# Binder edits against a bacterial DUF4325 domain-containing protein

Target, a bacterial DUF4325 domain-containing protein: MVIKITDHVTRCHTNNDGEKIFNLIKPLIDKGNKVELSFNGIDSITSSFVNSAFIELLQYFEFSHIRSRLNFISTNKSINQIIRKRFKFETEDRQKLELREAI

Starting minibinder: NPYIDFLIRVIREALARMTGDPRRDREYYRRLERATRRVLENPELPSYERRAHELFLDAIEEGDYRQVRRFGRYILAQ

Predicted structure:
Amino acid sequence: MVIKITDHVTRCHTNNDGEKIFNLIKPLIDKGNKVELSFNGIDSITSSFVNSAFIELLQYFEFSHIRSRLNFISTNKSINQIIRKRFKFETEDRQKLELREAI
Amino acid sequence: NPYIDFLIRVIREALARMTGDPRRDREYYRRLERATRRVLENPELPSYERRAHELFLDAIEEGDYRQVRRFGRYILAQ
Repeated sequence: MVIKITDHVTRCHTNNDGEKIFNLIKPLIDKGNKVELSFNGIDSITSSFVNSAFIELLQYFEFSHIRSRLNFISTNKSINQIIRKRFKFETEDRQKLELREAI
Repeated sequence: NPYIDFLIRVIREALARMTGDPRRDREYYRRLERATRRVLENPELPSYERRAHELFLDAIEEGDYRQVRRFGRYILAQ
């Protein structure tokens, strides 16, 4: 299934923009659907958008499940970099923080 | 490292004093940005520390109060 982001939000800048995309994709991923998100018409995004739209999925799913179900298309270097950086932090550094808080 | 120590002091003050109102918090955002950029100038900063500080700076520049607090707490916990 292909979802065009511009059909649902004008831009990818705020936490509210991200929440709209999250609410659309989370139920589909929960059912095990494969979702392709198209960034066609979007040239930049923020960390706030990525956090609310995609990082929030980690509260409900393992990263391996998200990666197998959610694919980003029509991106650019900037968009890919922000998404990768944000997921890398959450999947590597969040695990470190949880281990340190066990004391 | 005096830049990390200074950033930690700015973070502690910001977490204690910031209100969530971008107009009232403007000076804290300026101070956090400047201190964080100083830390990021270290070319030998380990990659995961660099990543944490870069994401902190992103939150600061975006005015994202919740994320500034989250990353600020993470940095203090180091």

All structures and outcomes described here were predicted by computation, and none was measured in an experiment.

## Variant 1: p.Gln67Met

Gln67, in the binder's fourth helix, rested against the target's Asn51. Replacing it with methionine greatly improved predicted binding over the starting design.

Met67 kept that contact, while binder Glu54 gained a salt bridge to target Lys85 and binder Asp58 settled against target Ser47. A flexible, nonpolar side chain may fit here at a lower cost in shed water than an amide. This variant became the parent, the best design so far and the basis for further edits.

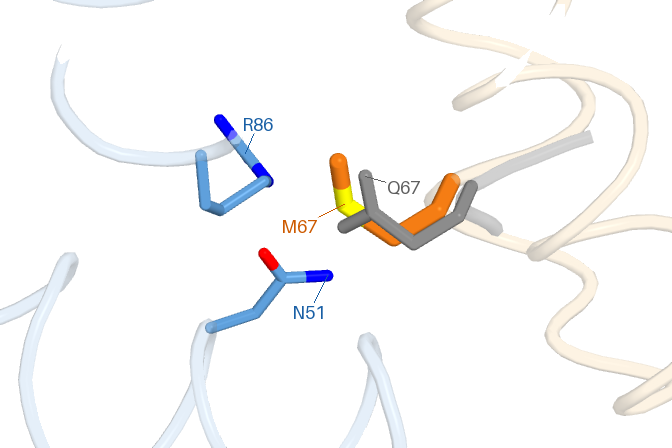
The p.Gln67Met edit near target Asn51 and Arg86, with the old side chain in gray, the new one in orange and target residues in blue. These views use one predicted model apiece and draw its polar contacts as dashes; the text follows the consensus of the predictions, so the two can differ.

## Variant 2: p.Arg70Tyr

Binder Arg70, also in helix 4, held its positive charge close to that of target Arg86. With tyrosine in its place, predicted binding improved by a wide margin.

Tyr70 lay against target Phe89, Glu90 and Arg94 and hydrogen-bonded to the latter two. Trading a repulsion for ring packing and polar bonds probably outweighed the loss of binder Asp58's salt bridge to target Lys85. The new parent carried both Met67 and Tyr70.

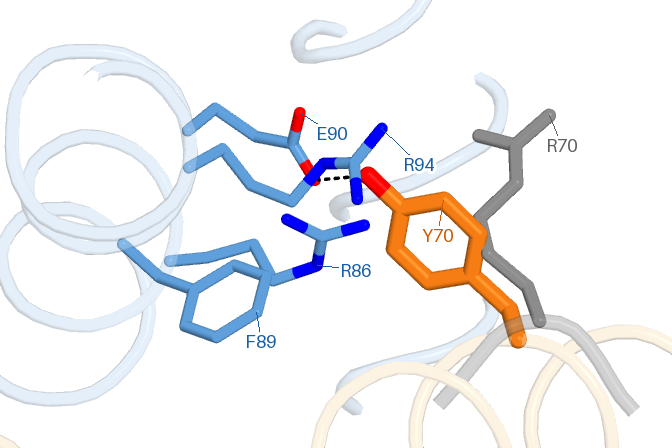
The p.Arg70Tyr edit with target Arg86, Phe89, Glu90 and Arg94.

## Variant 3: p.Arg51Gln

In binder helix 3, Arg51 ran alongside target Lys85 and Lys88, close to the charge of Lys88, and formed a salt bridge with Asp93. Glutamine here sharply reduced predicted binding, and the parent was kept.

Gln51 only grazed Lys88 and Asp93, and binder Asp58 and Phe71 lost their packing with target Ser47 and Arg86, respectively. Arginine's reach and salt bridge were apparently worth more than relief from the nearby like charge.

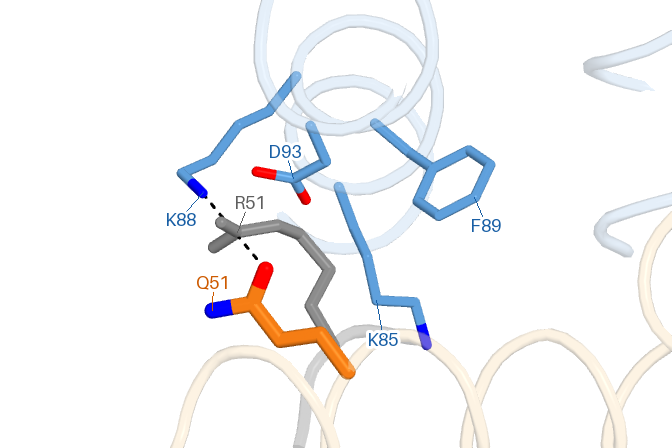
The p.Arg51Gln edit with target Lys85, Lys88, Phe89 and Asp93.

## Variant 4: p.Glu62Asn

Glu62, in binder helix 3, nestled against target Thr46 and Ser47 and hydrogen-bonded to the backbone of Ser47 and Ser48, as well as to the Ser48 side chain. The asparagine variant had greatly reduced predicted binding and was set aside.

Asn62 retained only the contact with Thr46. Shorter and uncharged, it probably could not replace a carboxylate, which is well suited to accepting bonds from backbone NH groups and hydroxyls.

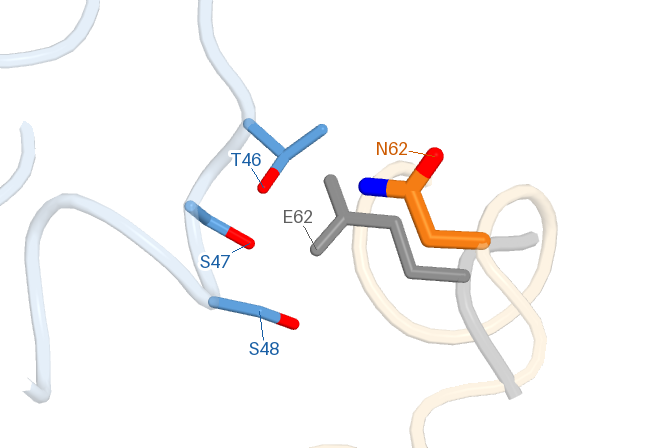
The p.Glu62Asn edit with target Thr46, Ser47 and Ser48.

## Variant 5: p.Tyr48Trp

Tyr48, in binder helix 3, only brushed target Asp93 in the parent. Tryptophan left predicted binding essentially unchanged, so tyrosine stayed.

Trp48 touched Asp93 just as lightly. At this edge of the interface, a bigger ring seemed to find nothing more to cover.

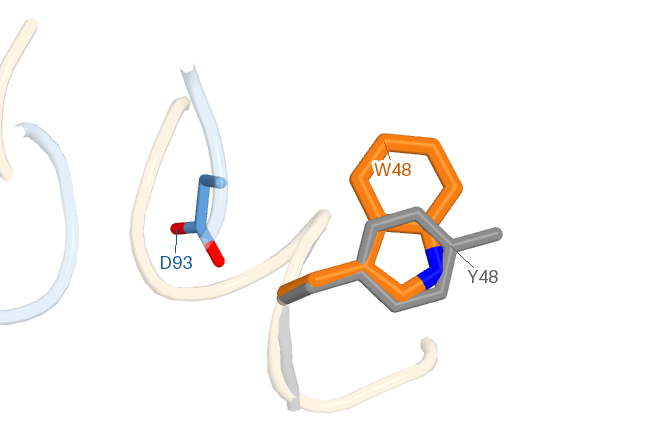
The p.Tyr48Trp edit beside target Asp93.

## Variant 6: p.Phe71His

From binder helix 4, Phe71 leaned on target Arg86 and Phe89. Predicted binding was reduced when histidine replaced it, and the edit was dropped.

His71 reached Phe89 but not Arg86. Binder Asp58 lost its hold on target Ser47, although binder Glu62 gained a hydrogen bond there. The smaller, more polar ring probably filled the space less well.

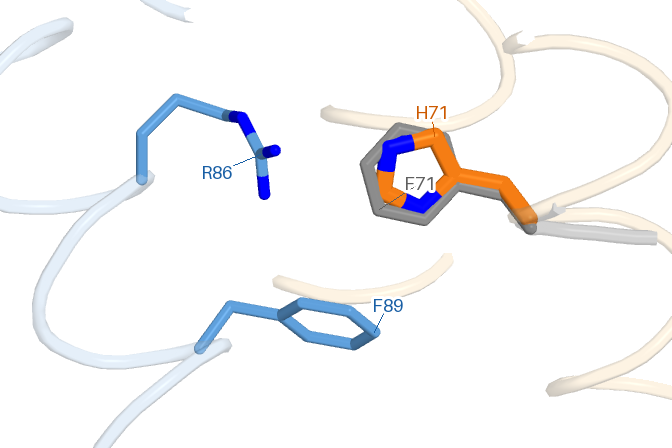
The p.Phe71His edit with target Arg86 and Phe89.

## Variant 7: p.Phe71Leu

The same binder phenylalanine, touching target Arg86 and Phe89, was changed to leucine. This reduced predicted binding, and the parent stood.

Leu71 also kept Phe89 and lost Arg86. Hydrophobicity alone therefore seemed insufficient, and a broad, flat ring may be needed to span both residues.

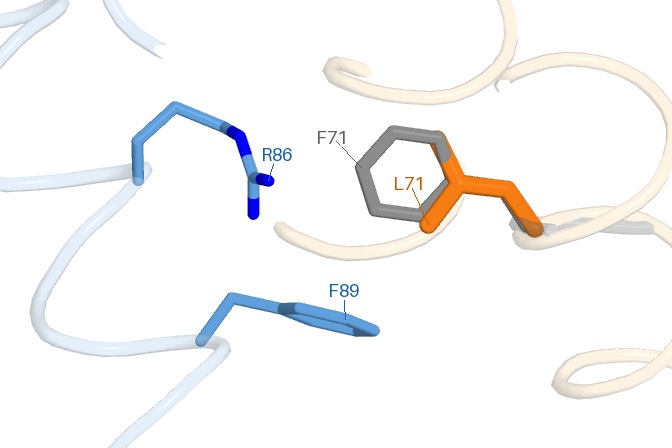
The p.Phe71Leu edit with target Arg86 and Phe89.

## Variant 8: p.Tyr74Phe

Binder Tyr74, in helix 4, sat against target Phe89, Arg94 and Leu97. Removing its hydroxyl by an edit to phenylalanine reduced predicted binding, so tyrosine was retained.

Phe74 touched the same residues, and binder Tyr48 even made firmer contact with target Asp93. The contacts do not explain the loss.

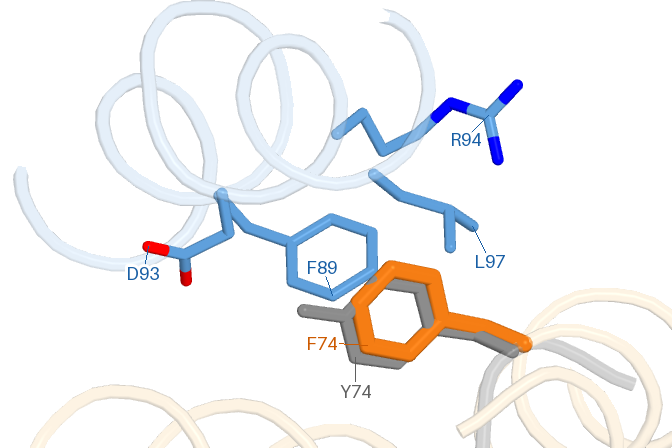
The p.Tyr74Phe edit with target Phe89, Asp93, Arg94 and Leu97.

## Variant 9: p.Glu62Trp

Tryptophan replaced binder Glu62, which had touched target Thr46 and hydrogen-bonded to Ser47 and Ser48. Predicted binding was severely reduced, and the variant was discarded.

The binder could no longer be placed reliably on the target. A bulky indole cannot accept hydrogen bonds as glutamate does, and it may also have crowded the site.

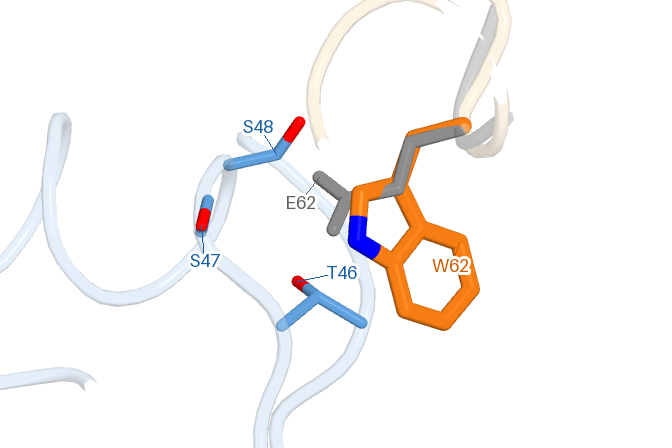
The p.Glu62Trp variant laid onto the parent's pose, with target Thr46, Ser47 and Ser48.

## Variant 10: p.Phe71Gln

Glutamine was substituted for binder Phe71, the ring against target Arg86 and Phe89. The result was a large reduction in predicted binding, and Phe71 stayed.

Gln71 hydrogen-bonded to target Arg94 but lost both original contacts. Binder Arg51 and Leu55 no longer rested on target Lys85, and binder Tyr70 lost its bond to target Glu90. Being neither aromatic nor hydrophobic, glutamine probably unsettled the surrounding packing more than histidine or leucine had.

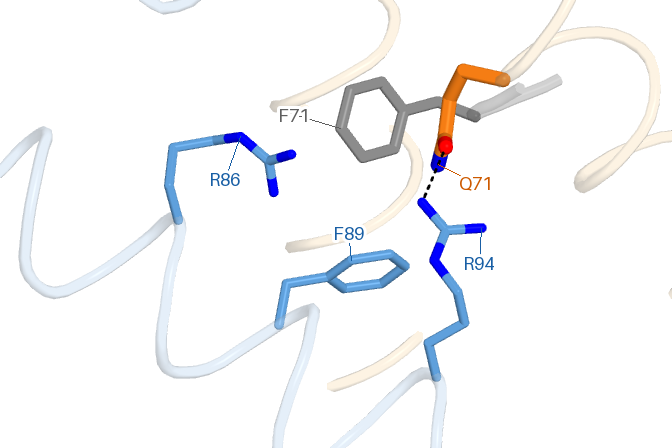
The p.Phe71Gln edit with target Arg86, Phe89 and Arg94.

## Variant 11: p.Ala77Asn

Ala77, near the end of binder helix 4, touched target Leu97. With asparagine, predicted binding was about the same, and the parent was not replaced.

Asn77 made only glancing contact with Leu97, suggesting that this peripheral contact contributed little.

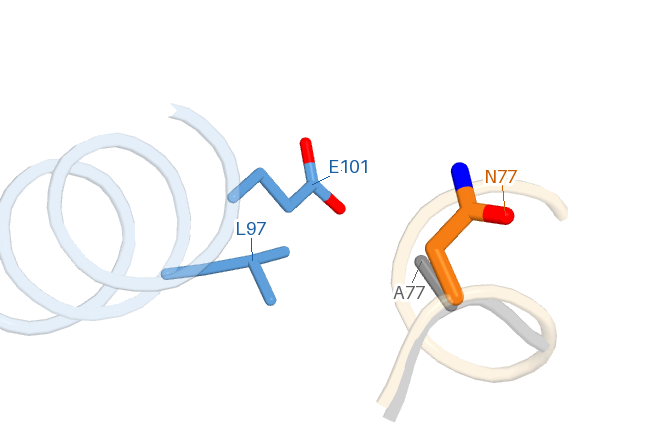
The p.Ala77Asn edit with target Leu97 and Glu101.

## Variant 12: p.Leu55Asp

Leu55, in binder helix 3, fitted against target Lys85, Arg86 and Phe89. Aspartate drastically reduced predicted binding and was not adopted.

No dependable bound arrangement emerged. Although lysine and arginine end in positive charges, their stems are nonpolar, and together with Phe89 they likely offered a greasy surface on which a short carboxylate was costly to bury.

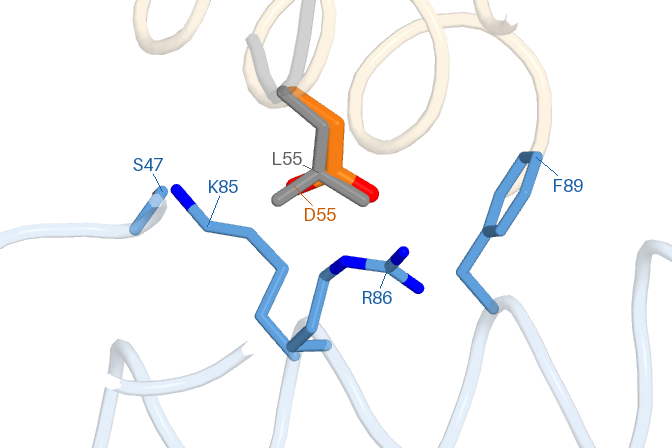
The p.Leu55Asp variant laid onto the parent's pose, with target Ser47, Lys85, Arg86 and Phe89.

## Variant 13: p.Met67Thr

Binder Met67, lying against target Asn51, was changed to threonine. Predicted binding was reduced, so methionine remained.

Thr67 hydrogen-bonded to Asn51 instead, and binder Tyr74 lost contact with target Arg94. Since methionine outperformed both glutamine and threonine, this position appeared to favor long, nonpolar packing over a polar group.

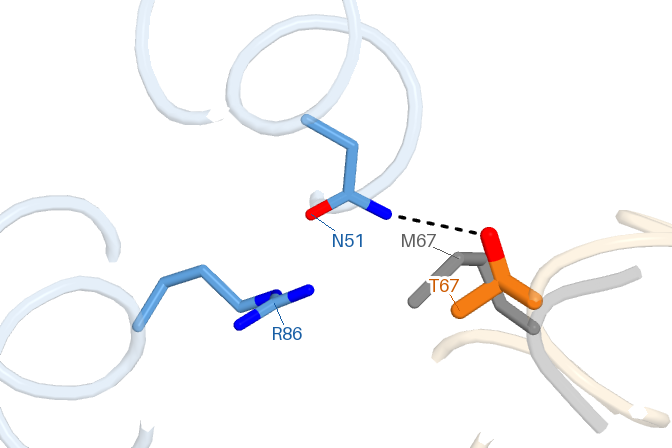
The p.Met67Thr edit with target Asn51 and Arg86.

## Variant 14: p.Ile4Val

Ile4, in binder helix 1, had no persistent contact with the target. Shortening it to valine left predicted binding effectively unchanged, and the parent was kept.

Val4 likewise made no lasting contact, consistent with a conservative edit away from the interface.

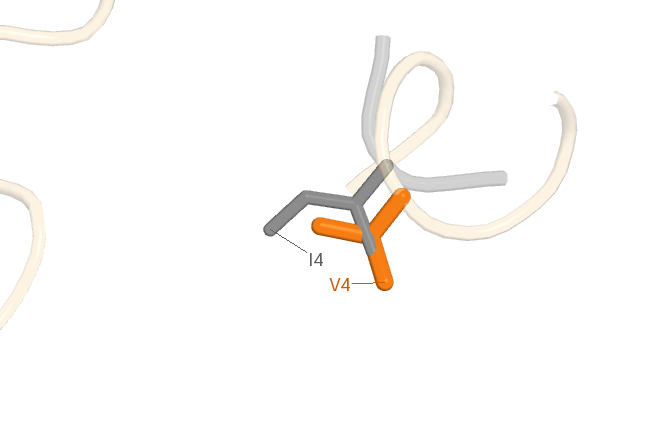
The p.Ile4Val edit, with no target residue close enough to be drawn.

## Variant 15: p.Arg51Ser

Serine replaced binder Arg51, which had lain along target Lys85 and Lys88 and paired with Asp93. A steep reduction in predicted binding followed, and arginine stayed.

Ser51 had no stable target contact. Binder Asp58 also lost packing with target Ser47, as did binder Tyr74 with target Arg94. As with glutamine, the likely cause was the loss of length and positive charge, though neither variant separated the two.

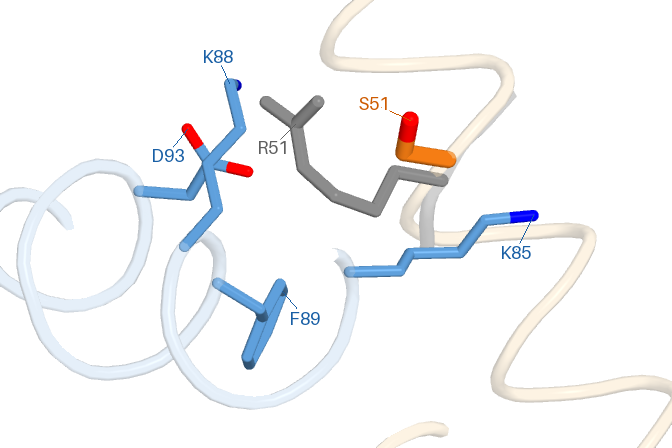
The p.Arg51Ser edit with target Lys85, Lys88, Phe89 and Asp93.

## Variant 16: p.Glu62Lys

This edit reversed the charge of binder Glu62, the residue held against target Thr46, Ser47 and Ser48. It greatly reduced predicted binding and was not carried forward.

The modelled position of the binder became uncertain. Lysine's ammonium group donates hydrogen bonds and cannot accept them. Together with the asparagine and tryptophan variants, this suggested that the site needed a carboxylate with enough reach.

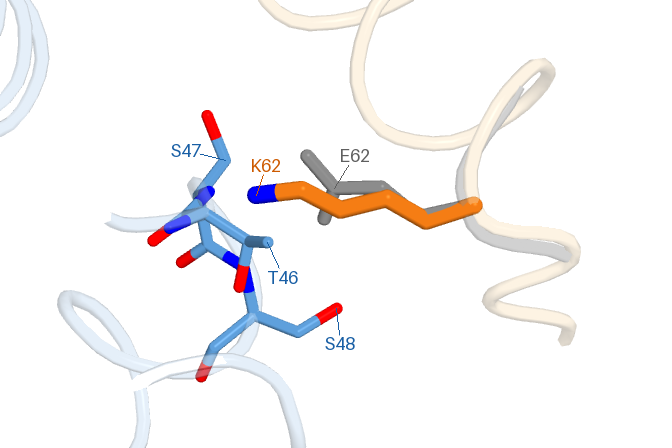
The p.Glu62Lys variant laid onto the parent's pose, with target Thr46, Ser47 and Ser48.

## Variant 17: p.Glu54Phe

Glu54, in binder helix 3, formed a salt bridge with target Lys85. The phenylalanine variant showed reduced predicted binding, leaving the parent in place.

Phe54 merely skimmed Lys85. Binder Asp58 took up a salt bridge to that lysine, but this apparently did not make up for the lost glutamate.

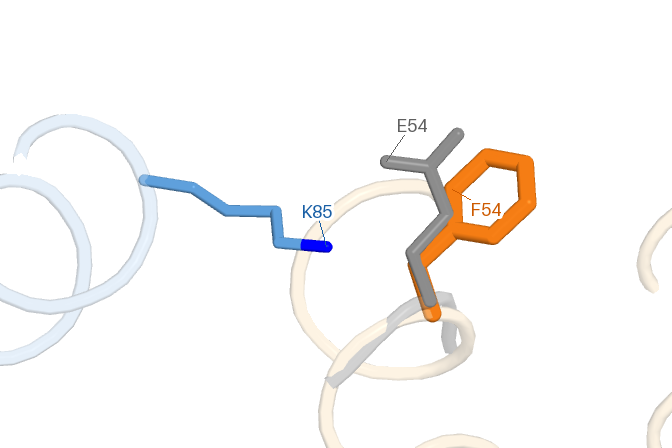
The p.Glu54Phe edit beside target Lys85.

## Variant 18: p.Ala52His

Ala52, in binder helix 3, lightly touched target Phe89. Histidine at this position reduced predicted binding, and alanine was kept.

His52 made fuller contact with Phe89 and binder Glu62 gained a hydrogen bond to target Ser47, but binder Asp58 lost both its bond and its packing there. The added bulk may have nudged the helix out of its preferred position.

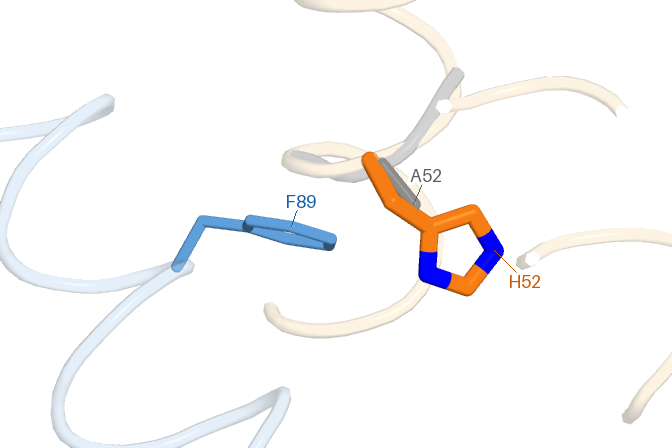
The p.Ala52His edit beside target Phe89.

## Variant 19: p.Tyr70Lys

Binder Tyr70 covered target Phe89, Glu90 and Arg94, with hydrogen bonds to the latter two. Changing it to lysine reduced predicted binding heavily, so tyrosine stayed.

Lys70 formed a salt bridge with Glu90 but sat near the like charges of target Arg86 and Arg94. Binder Tyr48 gained packing with target Asp93, and binder Asp58 a salt bridge to target Lys85. As with the original arginine, repulsion and the absence of a ring probably counted for more.

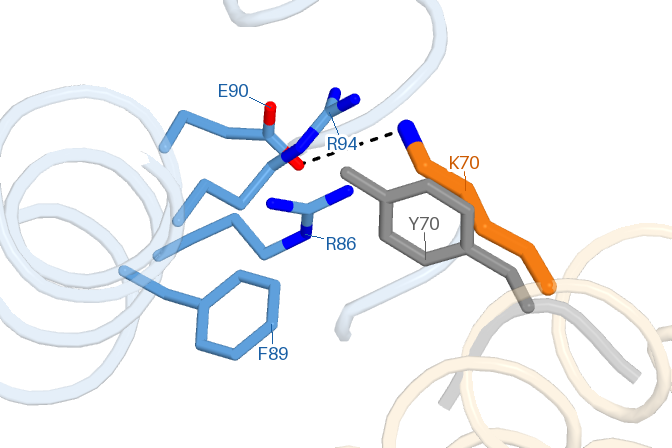
The p.Tyr70Lys edit with target Arg86, Phe89, Glu90 and Arg94.

## The final design

The best design was variant 2, carrying p.Gln67Met and p.Arg70Tyr. Its predicted binding was greatly improved over the start, and its interface was modelled with confidence.

Final sequence: NPYIDFLIRVIREALARMTGDPRRDREYYRRLERATRRVLENPELPSYERRAHELFLDAIEEGDYRMVRYFGRYILAQ

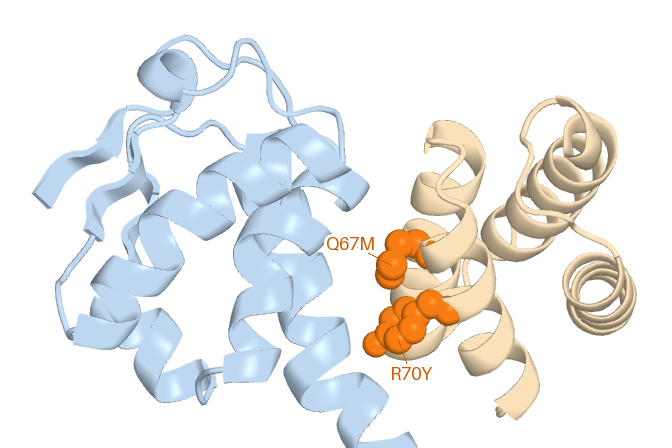
The final complex, with the target in pale blue, the binder in pale orange and the side chains that differ from the start as orange spheres.

## What this target wants from a binder

The predictions favored a nonpolar and aromatic core from binder helices 3 and 4, gathered around target Phe89. That meant leucine at binder position 55, phenylalanine at 71 and tyrosines at 70 and 74, with methionine at 67 against target Asn51.

Around this core, they favored well-placed charges: binder Glu62 bonding to target Ser47 and Ser48, binder Arg51 reaching target Asp93, and binder Glu54 pairing with target Lys85. Binder Asp58 and Asp64 also supplied hydrogen bonds, to target Ser47 and to Asn15 and Ser48 respectively, but were never edited.

The predictions argued against positive charge at binder position 70, an acid at 55, smaller or more polar residues at 71, shorter neutral residues at 51, extra bulk at 52, and giving up the glutamate at 54 or 62. Positions 4, 48 and 77 tolerated the edits tried. Throughout, an added hydrogen bond or salt bridge did not improve predicted binding when it came at the expense of the core's packing.